# Fitting an antibody to the acidic helices of a SAP domain-containing protein

A row of glutamates makes a demanding binding site, because each carboxylate that gives up water needs a polar partner in return. On this SAP domain-containing protein from unclassified Candidatus Nanohaloarchaea, the glutamates share a helical surface with arginines, tyrosines and leucines, so a binder faces charged and oily patches side by side.

Target sequence: MSLERIKELQQKLDIDDVGQKRYLMYRIFEEVLEEIHEEVPEPENRVKKLQEGNGYPYKLAQDFLTESSTMKKREKLDKMIDYLE

Starting antibody Fv: VH: DVQLQESGPSLVKPSQTLSLTCSVTGDVSEVRFWSWIRKFPGNRLEYMGFVSKKGNTFYNPSLKSRISITRDTSKNQYYLDLNSVTTEDTATYYCANRRLDYWGQGTLVTVSA VL: DIVLTQSPATLSVTPGNSVSLSCRASQSVQAFLHWYQQKSHESPRLLIKYASFLMSGIPSRFSGSGSGTDFTLSINSVETEDFGMYFCQQASTWLLTFGGGTKLEIK

Here is the predicted structure of the unmutated complex.
Amino acid sequence: MSLERIKELQQKLDIDDVGQKRYLMYRIFEEVLEEIHEEVPEPENRVKKLQEGNGYPYKLAQDFLTESSTMKKREKLDKMIDYLE
Amino acid sequence: DVQLQESGPSLVKPSQTLSLTCSVTGDVSEVRFWSWIRKFPGNRLEYMGFVSKKGNTFYNPSLKSRISITRDTSKNQYYLDLNSVTTEDTATYYCANRRLDYWGQGTLVTVSA
Amino acid sequence: DIVLTQSPATLSVTPGNSVSLSCRASQSVQAFLHWYQQKSHESPRLLIKYASFLMSGIPSRFSGSGSGTDFTLSINSVETEDFGMYFCQQASTWLLTFGGGTKLEIK
């Protein structure tokens, strides 16, 4: 699965149905995590890169998971996708 | 659609290494992470870990000193090695994608003297 | 490790009746709780993802509910094909864990 596929799914998030939107957000979240793990070359470098700065994927992933607002979840998911860019 | 099939010996002696192969066919571009799961007698399921196409791994901490999951992307094959087995490692072993929506048929491995 | 406790361990039901299966997590898994069916001599089959999303091809008599730590799989009007094992599985951490299972059997 490529960043291109993730961006295609992201464009579909502008749907009115809250339930379908939340399902799609969870699906995209899993795709993003898989992409991140595919690109990390070494355990030590992976941990360091993932923990650098406030925007590292583990922190963003935790923020996404604990966020209850659909709108704020979307914002956190968008930041995770930006990390791949 | 993706198909997964486990292969390897059905009987392994204690202290030996259990080695299994997962062969993946179909649209392999949809799967980037391959997992091993085992089901013990008594229906307990245990997630063992995964390997990615690029060789990144995650292992269940309870197994981390004994487990190795590797791949050969040119053959679309993924391997489980579990060292120093005991009779407590007797289980049905499954390969699956990381999301666990594609599973192999499972292979029973018995560890017995 | 996140421990998933399923209850009851065995559930005997007459076809046509409805049942509910419980899964409790030792800590919050948010919505990352999935349900599987496993019949004898078969691989697990994914029924429900993200607590409540019914997978394609699964009969509408199956439904799921809950979030956080308490989750329920419901089967309205159980059919003979529904007998077997049911497992919950959490995906909120990299270490995926499974419940101990509920065996659904004919009464």

All structures and binding effects here are computed predictions, not experimental findings. Antibody residues carry a VH or VL label, and unlabelled residues belong to the target. Numbering runs sequentially along each chain. Each candidate is compared with the baseline, the best design so far.

## 1. VL Ala31Ser

VL Ala31, in CDR-L1, rests against Tyr26. With serine there, predicted binding is essentially unchanged, and alanine stays. The serine makes a backbone hydrogen bond with Gln62 and meets Leu65, while VL Gln30 loses Leu65, apparently an even trade.

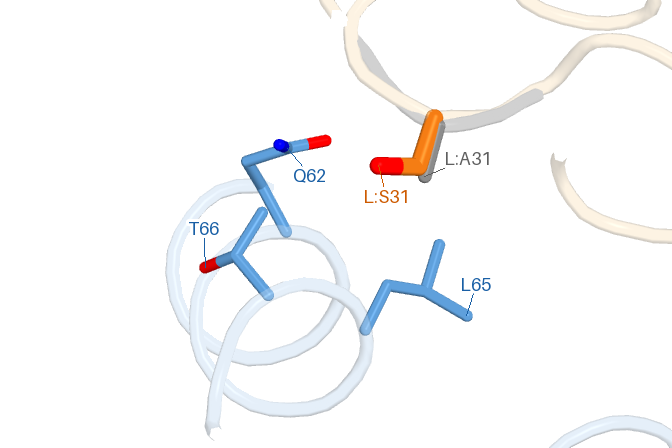
VL Ala31Ser near Gln62, Leu65 and Thr66, with the old side chain gray, the new one orange and target residues blue. These views use one predicted model apiece and draw its polar contacts as dashes; the text counts only contacts that most of the models share.

## 2. VH Phe33His + VH Lys53Tyr + VH Phe58Tyr

VH Phe33 lies against Glu34 and His37, VH Lys53 grazes Glu38, and VH Phe58 has no steady partner. The candidate is predicted to bind more tightly and becomes the baseline.

In a shifted pose, VH His33 hydrogen-bonds to Glu34, VH Tyr53 to Ser2 and Glu35, and VH Tyr58 to Glu38 and Arg46. VH Ser52 and VH Asn56 also bond to Glu38. Supplying donors to the carboxylates probably helps, though no single change can take the credit.

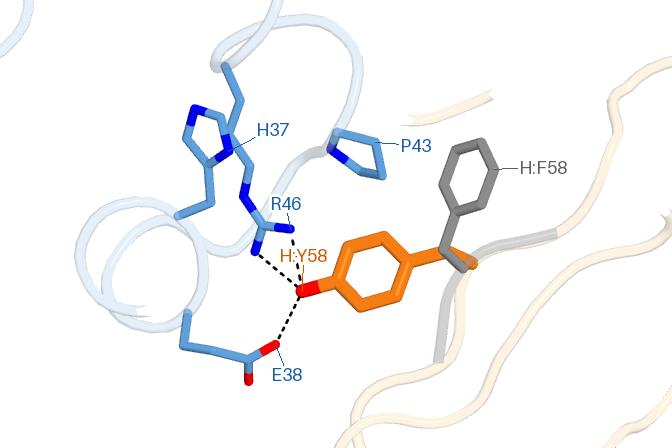
VH Phe58Tyr near His37, Glu38, Pro43 and Arg46, with the old binder overlaid on the new pose.

## 3. VH Tyr58Lys + VL Lys49Phe

VH Tyr58 bonds to Glu38 and Arg46, while the framework residue VL Lys49 leans on Tyr23. Predicted affinity falls sharply, and both changes are dropped. No reliable pose emerges. A lysine near Arg46 might be repelled, but either change could be responsible.

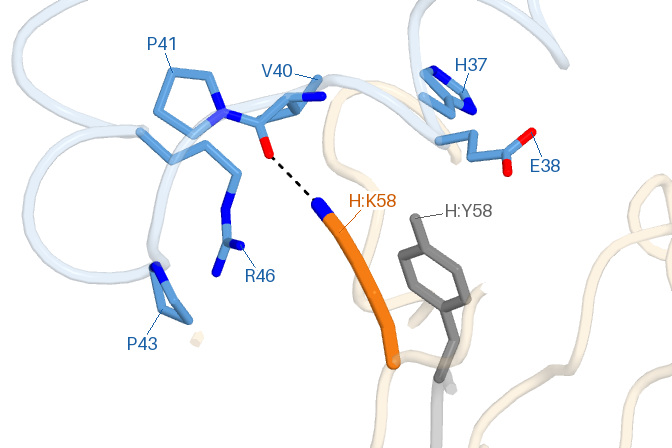
VH Tyr58Lys with His37, Glu38, Pro43 and Arg46.

## 4. VH Arg99His + VL Ala31Met + VL Tyr50Ile

VH Arg99 forms a salt bridge with Glu34, and VL Ala31 touches Tyr26. VL Tyr50 sits against Tyr23 and Tyr26 and hydrogen-bonds to Glu30. The modelled interaction gets much weaker, so the baseline stands. The new geometry is uncertain, but histidine is mostly uncharged and isoleucine has no hydroxyl, so both glutamates may lose partners.

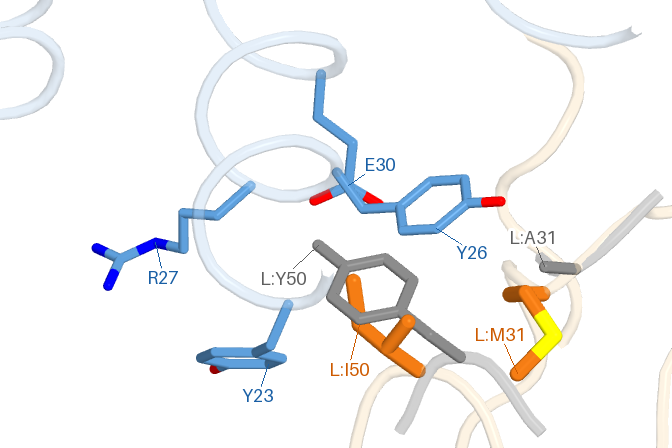
VL Tyr50Ile + VL Ala31Met with Tyr23, Tyr26, Arg27 and Glu30.

## 5. VH Ser52Gly + VH Tyr58Phe + VH Arg99Glu

VH Ser52 and VH Tyr58 both hydrogen-bond to Glu38, and VH Arg99 pairs with Glu34. Predicted binding is reduced, and the set is discarded. The pose moves, the glycine and phenylalanine find no steady contact, and VH Glu99 lands near Glu31. Fewer donors and an added negative charge plausibly suit this acidic stretch poorly.

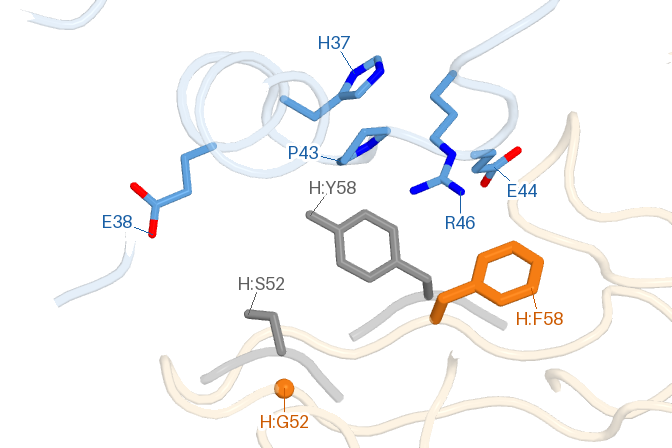
VH Tyr58Phe + VH Ser52Gly near His37, Glu38 and Arg46.

## 6. VL Phe53Leu

VL Phe53, in CDR-L2, contacts Gln20 and Tyr23. Leucine is predicted to impair binding severely and is not adopted. This baseline may depend on the ring's broad contact with Tyr23, though without a dependable pose the cause stays open.

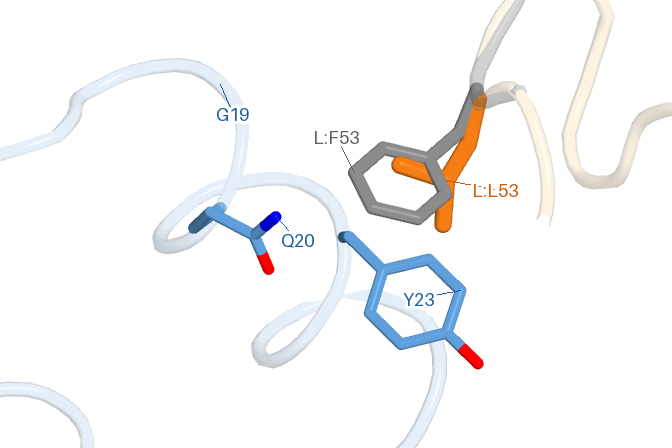
VL Phe53Leu laid onto the earlier pose, beside Gly19, Gln20 and Tyr23.

## 7. VL Phe32Val

VL Phe32 nestles among Tyr26, Phe29, Glu30 and Leu65. The valine version is predicted to bind far more weakly and is set aside. It cannot be placed with confidence, but valine may simply be too short to span this patch.

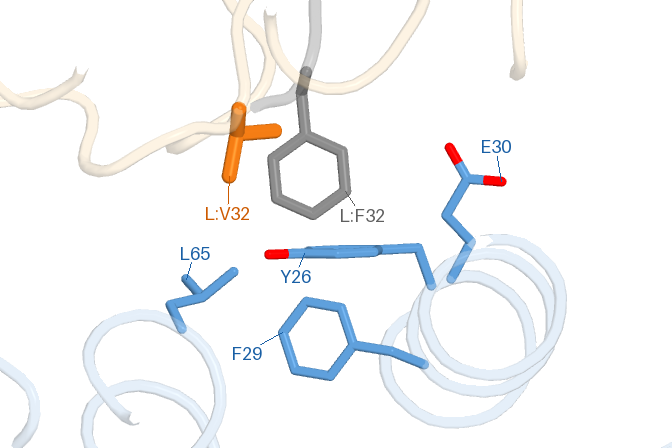
VL Phe32Val with Tyr26, Phe29, Glu30 and Leu65.

## 8. VL Gln30Phe + VL Ser92Ile + VL Trp94Asp

VL Gln30 touches Leu65, VL Ser92 has no lasting contact, and VL Trp94 only brushes Val47. Predicted affinity rises, and all three changes carry forward.

The pose shifts, bringing VL Phe30 against Leu50, Gln51 and Gln62, and VL Ile92 against Val47 and Leu50. VL Asp94 meets Pro43 and forms a salt bridge with Arg46, which VH Tyr58 releases. The gain likely comes from some combination of burying nonpolar surface and pairing that positive charge.

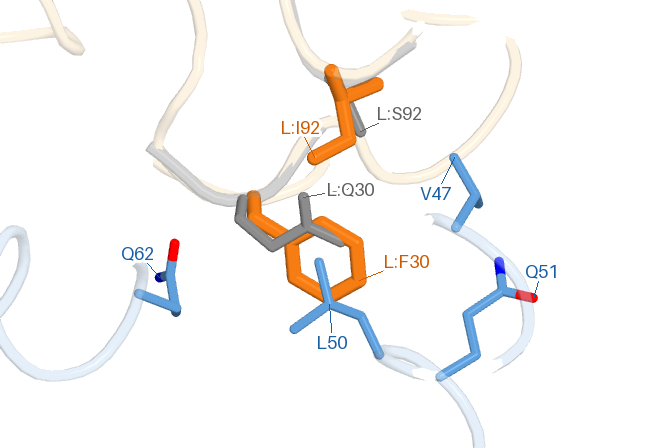
VL Gln30Phe + VL Ser92Ile near Val47, Leu50, Gln51 and Gln62, with the old binder overlaid on the new pose.

## 9. VL Phe32Leu

In the current pose, VL Phe32 contacts only Leu65. Leucine is predicted to improve binding and joins the baseline. It reaches both Tyr26 and Leu65, while elsewhere VH Lys54 gains a salt bridge with Glu39 and VH His33 loses contacts. Longer than valine and more pliable than a ring, leucine may fit this gap better, although valine was tried on an earlier baseline.

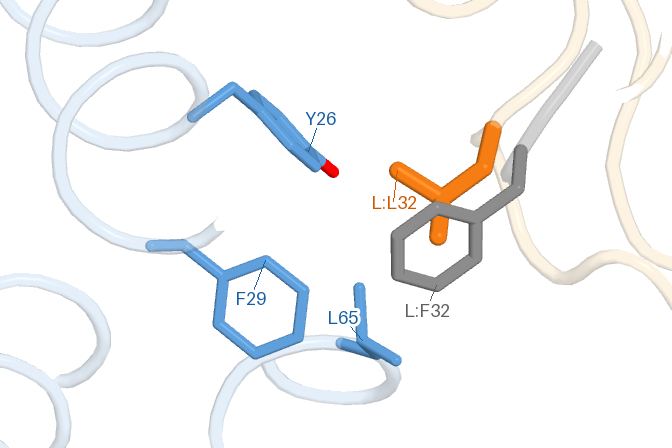
VL Phe32Leu among Tyr26, Phe29 and Leu65, with the old binder overlaid on the new pose.

## 10. VL Ala31Ser + VL Phe53Leu

VL Ala31 rests on Tyr26 and VL Phe53 on Tyr23. Predicted binding is about the same, so the baseline holds. The serine hardly reaches Tyr26, but VL Leu53 lies against Arg22 and Tyr23. The same leucine was costly in candidate 6, so its effect seems to depend on context, whether the intervening changes or the accompanying serine.

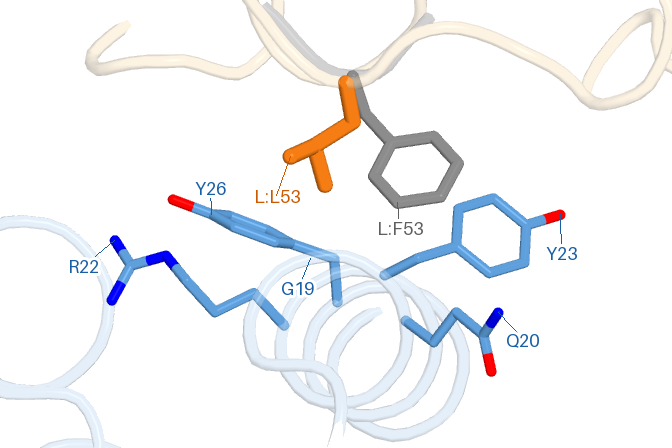
VL Phe53Leu near Arg22, Tyr23 and Tyr26.

## 11. VL Ala31Ser + VL Phe53Leu + VL Leu96Tyr

The same pair, facing Tyr26 and Tyr23, now comes with a change at VL Leu96, which has no steady target contact. Predicted affinity falls steeply, and nothing is kept.

VL Tyr96 finds no partner either, and the contacts of VH Arg98 with Glu34 and VL Leu32 with Tyr26 disappear. Comparison with candidate 10 points to the tyrosine, whose bulk may disturb the neighbouring loops.

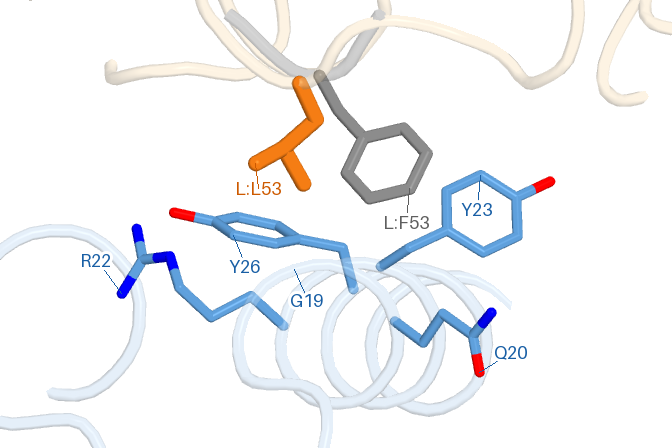
VL Phe53Leu in this candidate, with Gly19, Gln20, Arg22, Tyr23 and Tyr26.

## 12. VL Ser28Thr + VL Thr93Gly

VL Ser28 has a backbone hydrogen bond with Gln51, and VL Thr93 touches Val47. The modelled interaction gets stronger, making this the baseline. VL Thr28 keeps the bond and also presses against Gln51, as VL Ile92 now does, while VL Gly93 largely lets go of Val47. Closer packing around Gln51 may explain the pair's benefit.

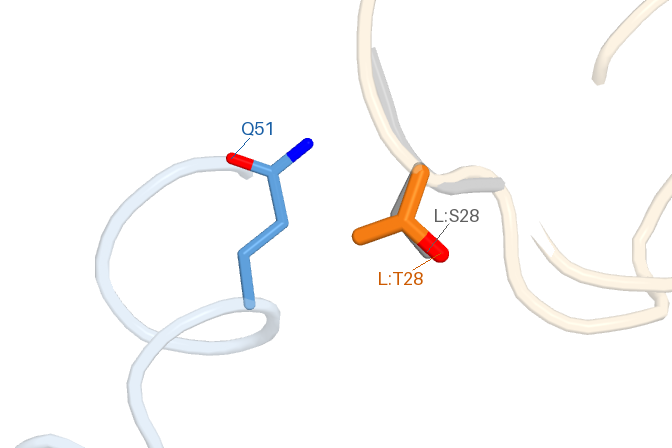
VL Ser28Thr beside Gln51.

## 13. VL Phe30Glu + VL Phe53Leu

VL Phe30 covers Leu50, Gln51, Gln62, Leu65 and Thr66, and VL Phe53 spans Arg22, Tyr23 and Tyr26. Predicted binding is greatly reduced, so both rings stay. VL Glu30 retains only Leu65, and VL Leu53 loses Arg22. A carboxylate on a partly oily patch is the likelier culprit, though the leucine may contribute.

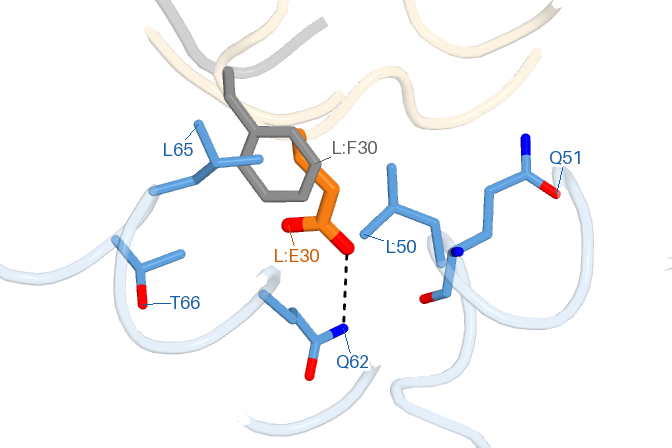
VL Phe30Glu with Leu50, Gln51, Gln62, Leu65 and Thr66.

## 14. VH Arg32Ser + VL Thr28Ser + VL Phe30Leu

VH Arg32 forms salt bridges with Glu31 and Glu35, VL Thr28 holds Gln51, and VL Phe30 fills the patch around Leu50. This candidate is predicted to bind much more weakly and is dropped. VH Ser32 makes neither bridge, VL Ser28 keeps just the backbone bond, and VL Leu30 reaches only Leu50 and Leu65. Lost charge pairing and thinner packing probably add up.

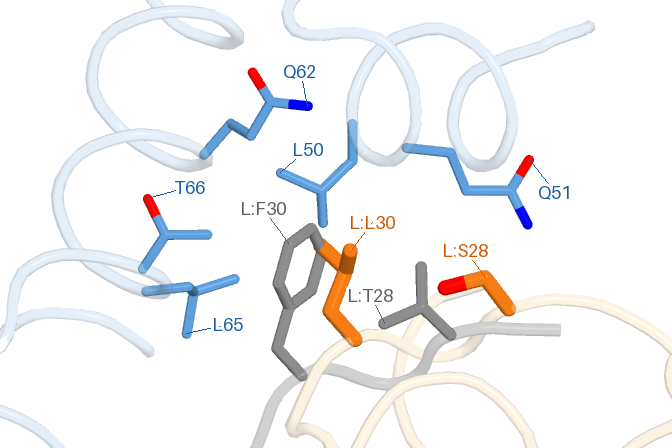
VL Phe30Leu + VL Thr28Ser near Leu50, Gln51, Gln62, Leu65 and Thr66.

## 15. VL Phe53Tyr

VL Phe53 lies across Arg22, Tyr23 and Tyr26. Adding a hydroxyl leaves predicted binding about level, and phenylalanine remains. Tyrosine preserves those contacts, touches Gly19 and hydrogen-bonds to Arg22. The new bond may only repay the cost of displacing water.

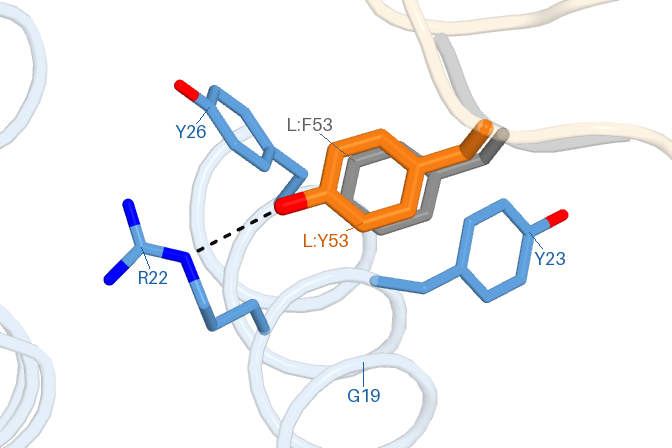
VL Phe53Tyr with Gly19, Arg22, Tyr23 and Tyr26.

## 16. VH Tyr58Val + VH Arg99Asn + VL Tyr50Val

VH Tyr58 by now has no steady partner, VH Arg99 pairs with Glu34, and VL Tyr50 engages Tyr23, Tyr26 and Glu30. The modelled interaction gets weaker, and the baseline stands. VH Val58 stays clear of the target, VH Asn99 merely skims the glutamates, and VL Val50 keeps only Tyr26. A salt bridge from VL Lys49 to Glu30 appears but seemingly cannot compensate.

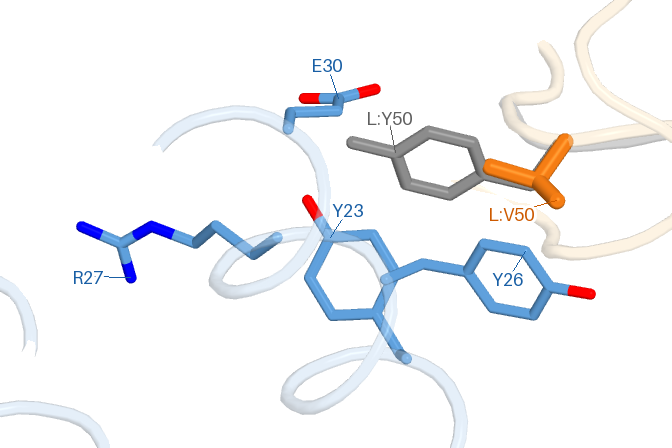
VL Tyr50Val near Tyr23, Tyr26, Arg27 and Glu30.

## 17. VH Tyr58Asn + VH Arg98Asn + VL Asp94Gly

VH Tyr58 is unengaged, VH Arg98 lies against Glu34 and close to Arg46, and VL Asp94 pairs with Arg46. The changes are predicted to impair binding and are not kept. VH Asn58 picks up Pro43, but VH Asn98 and VL Gly94 scarcely reach the target. Losing the salt bridge and the Glu34 contact may outweigh any relief from separating the arginines.

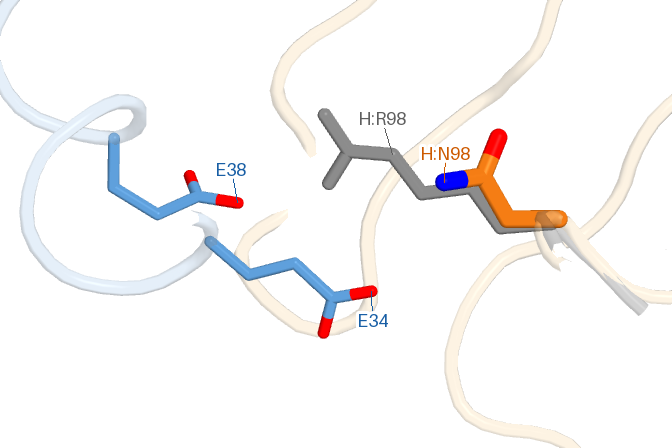
VH Arg98Asn with Glu34 and Glu38.

## What this target wants

The best design is candidate 12, which also carries the changes from candidates 2, 8 and 9. It has a confidently modelled interface and is predicted to bind far more tightly than the starting antibody.

Its sequence: VH: DVQLQESGPSLVKPSQTLSLTCSVTGDVSEVRHWSWIRKFPGNRLEYMGFVSYKGNTYYNPSLKSRISITRDTSKNQYYLDLNSVTTEDTATYYCANRRLDYWGQGTLVTVSA VL: DIVLTQSPATLSVTPGNSVSLSCRASQTVFALLHWYQQKSHESPRLLIKYASFLMSGIPSRFSGSGSGTDFTLSINSVETEDFGMYFCQQAIGDLLTFGGGTKLEIK

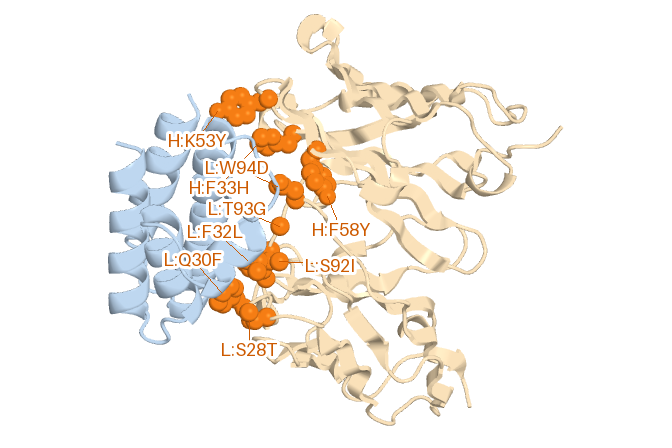
The final complex, with the target pale blue, the binder pale orange and side chains that differ from the start as orange spheres.

Along the acidic stretch, the predictions favor positive charges and hydrogen-bond donors. VH Arg32 pairs with Glu31 and Glu35, VH Arg99 with Glu34, and VH Lys54 with Glu39. VH Tyr53 bonds to Glu35, and VH Ser52 and VH Asn56 to Glu38. At Arg46 the preferred charge appears to reverse, with VL Asp94 as the partner.

On the less polar surface, they favor well-fitted hydrophobic side chains: VL Phe30 and VL Ile92 around Leu50, VL Leu32 between Tyr26 and Leu65, and the rings of VL Tyr50 and VL Phe53 on Tyr23 and Tyr26. Tyrosine does about as well at VL 53, whereas leucine there depends on context. VL Thr28 adds packing at Gln51.

The predictions argue against removing the VH arginines, putting an acid opposite the glutamates, shrinking or charging VL 30, shortening VL 32 or VL 50 to valine, and placing tyrosine at VL 96. Many of these lessons come from combined changes, so the broad pattern is better supported than the share of any one residue.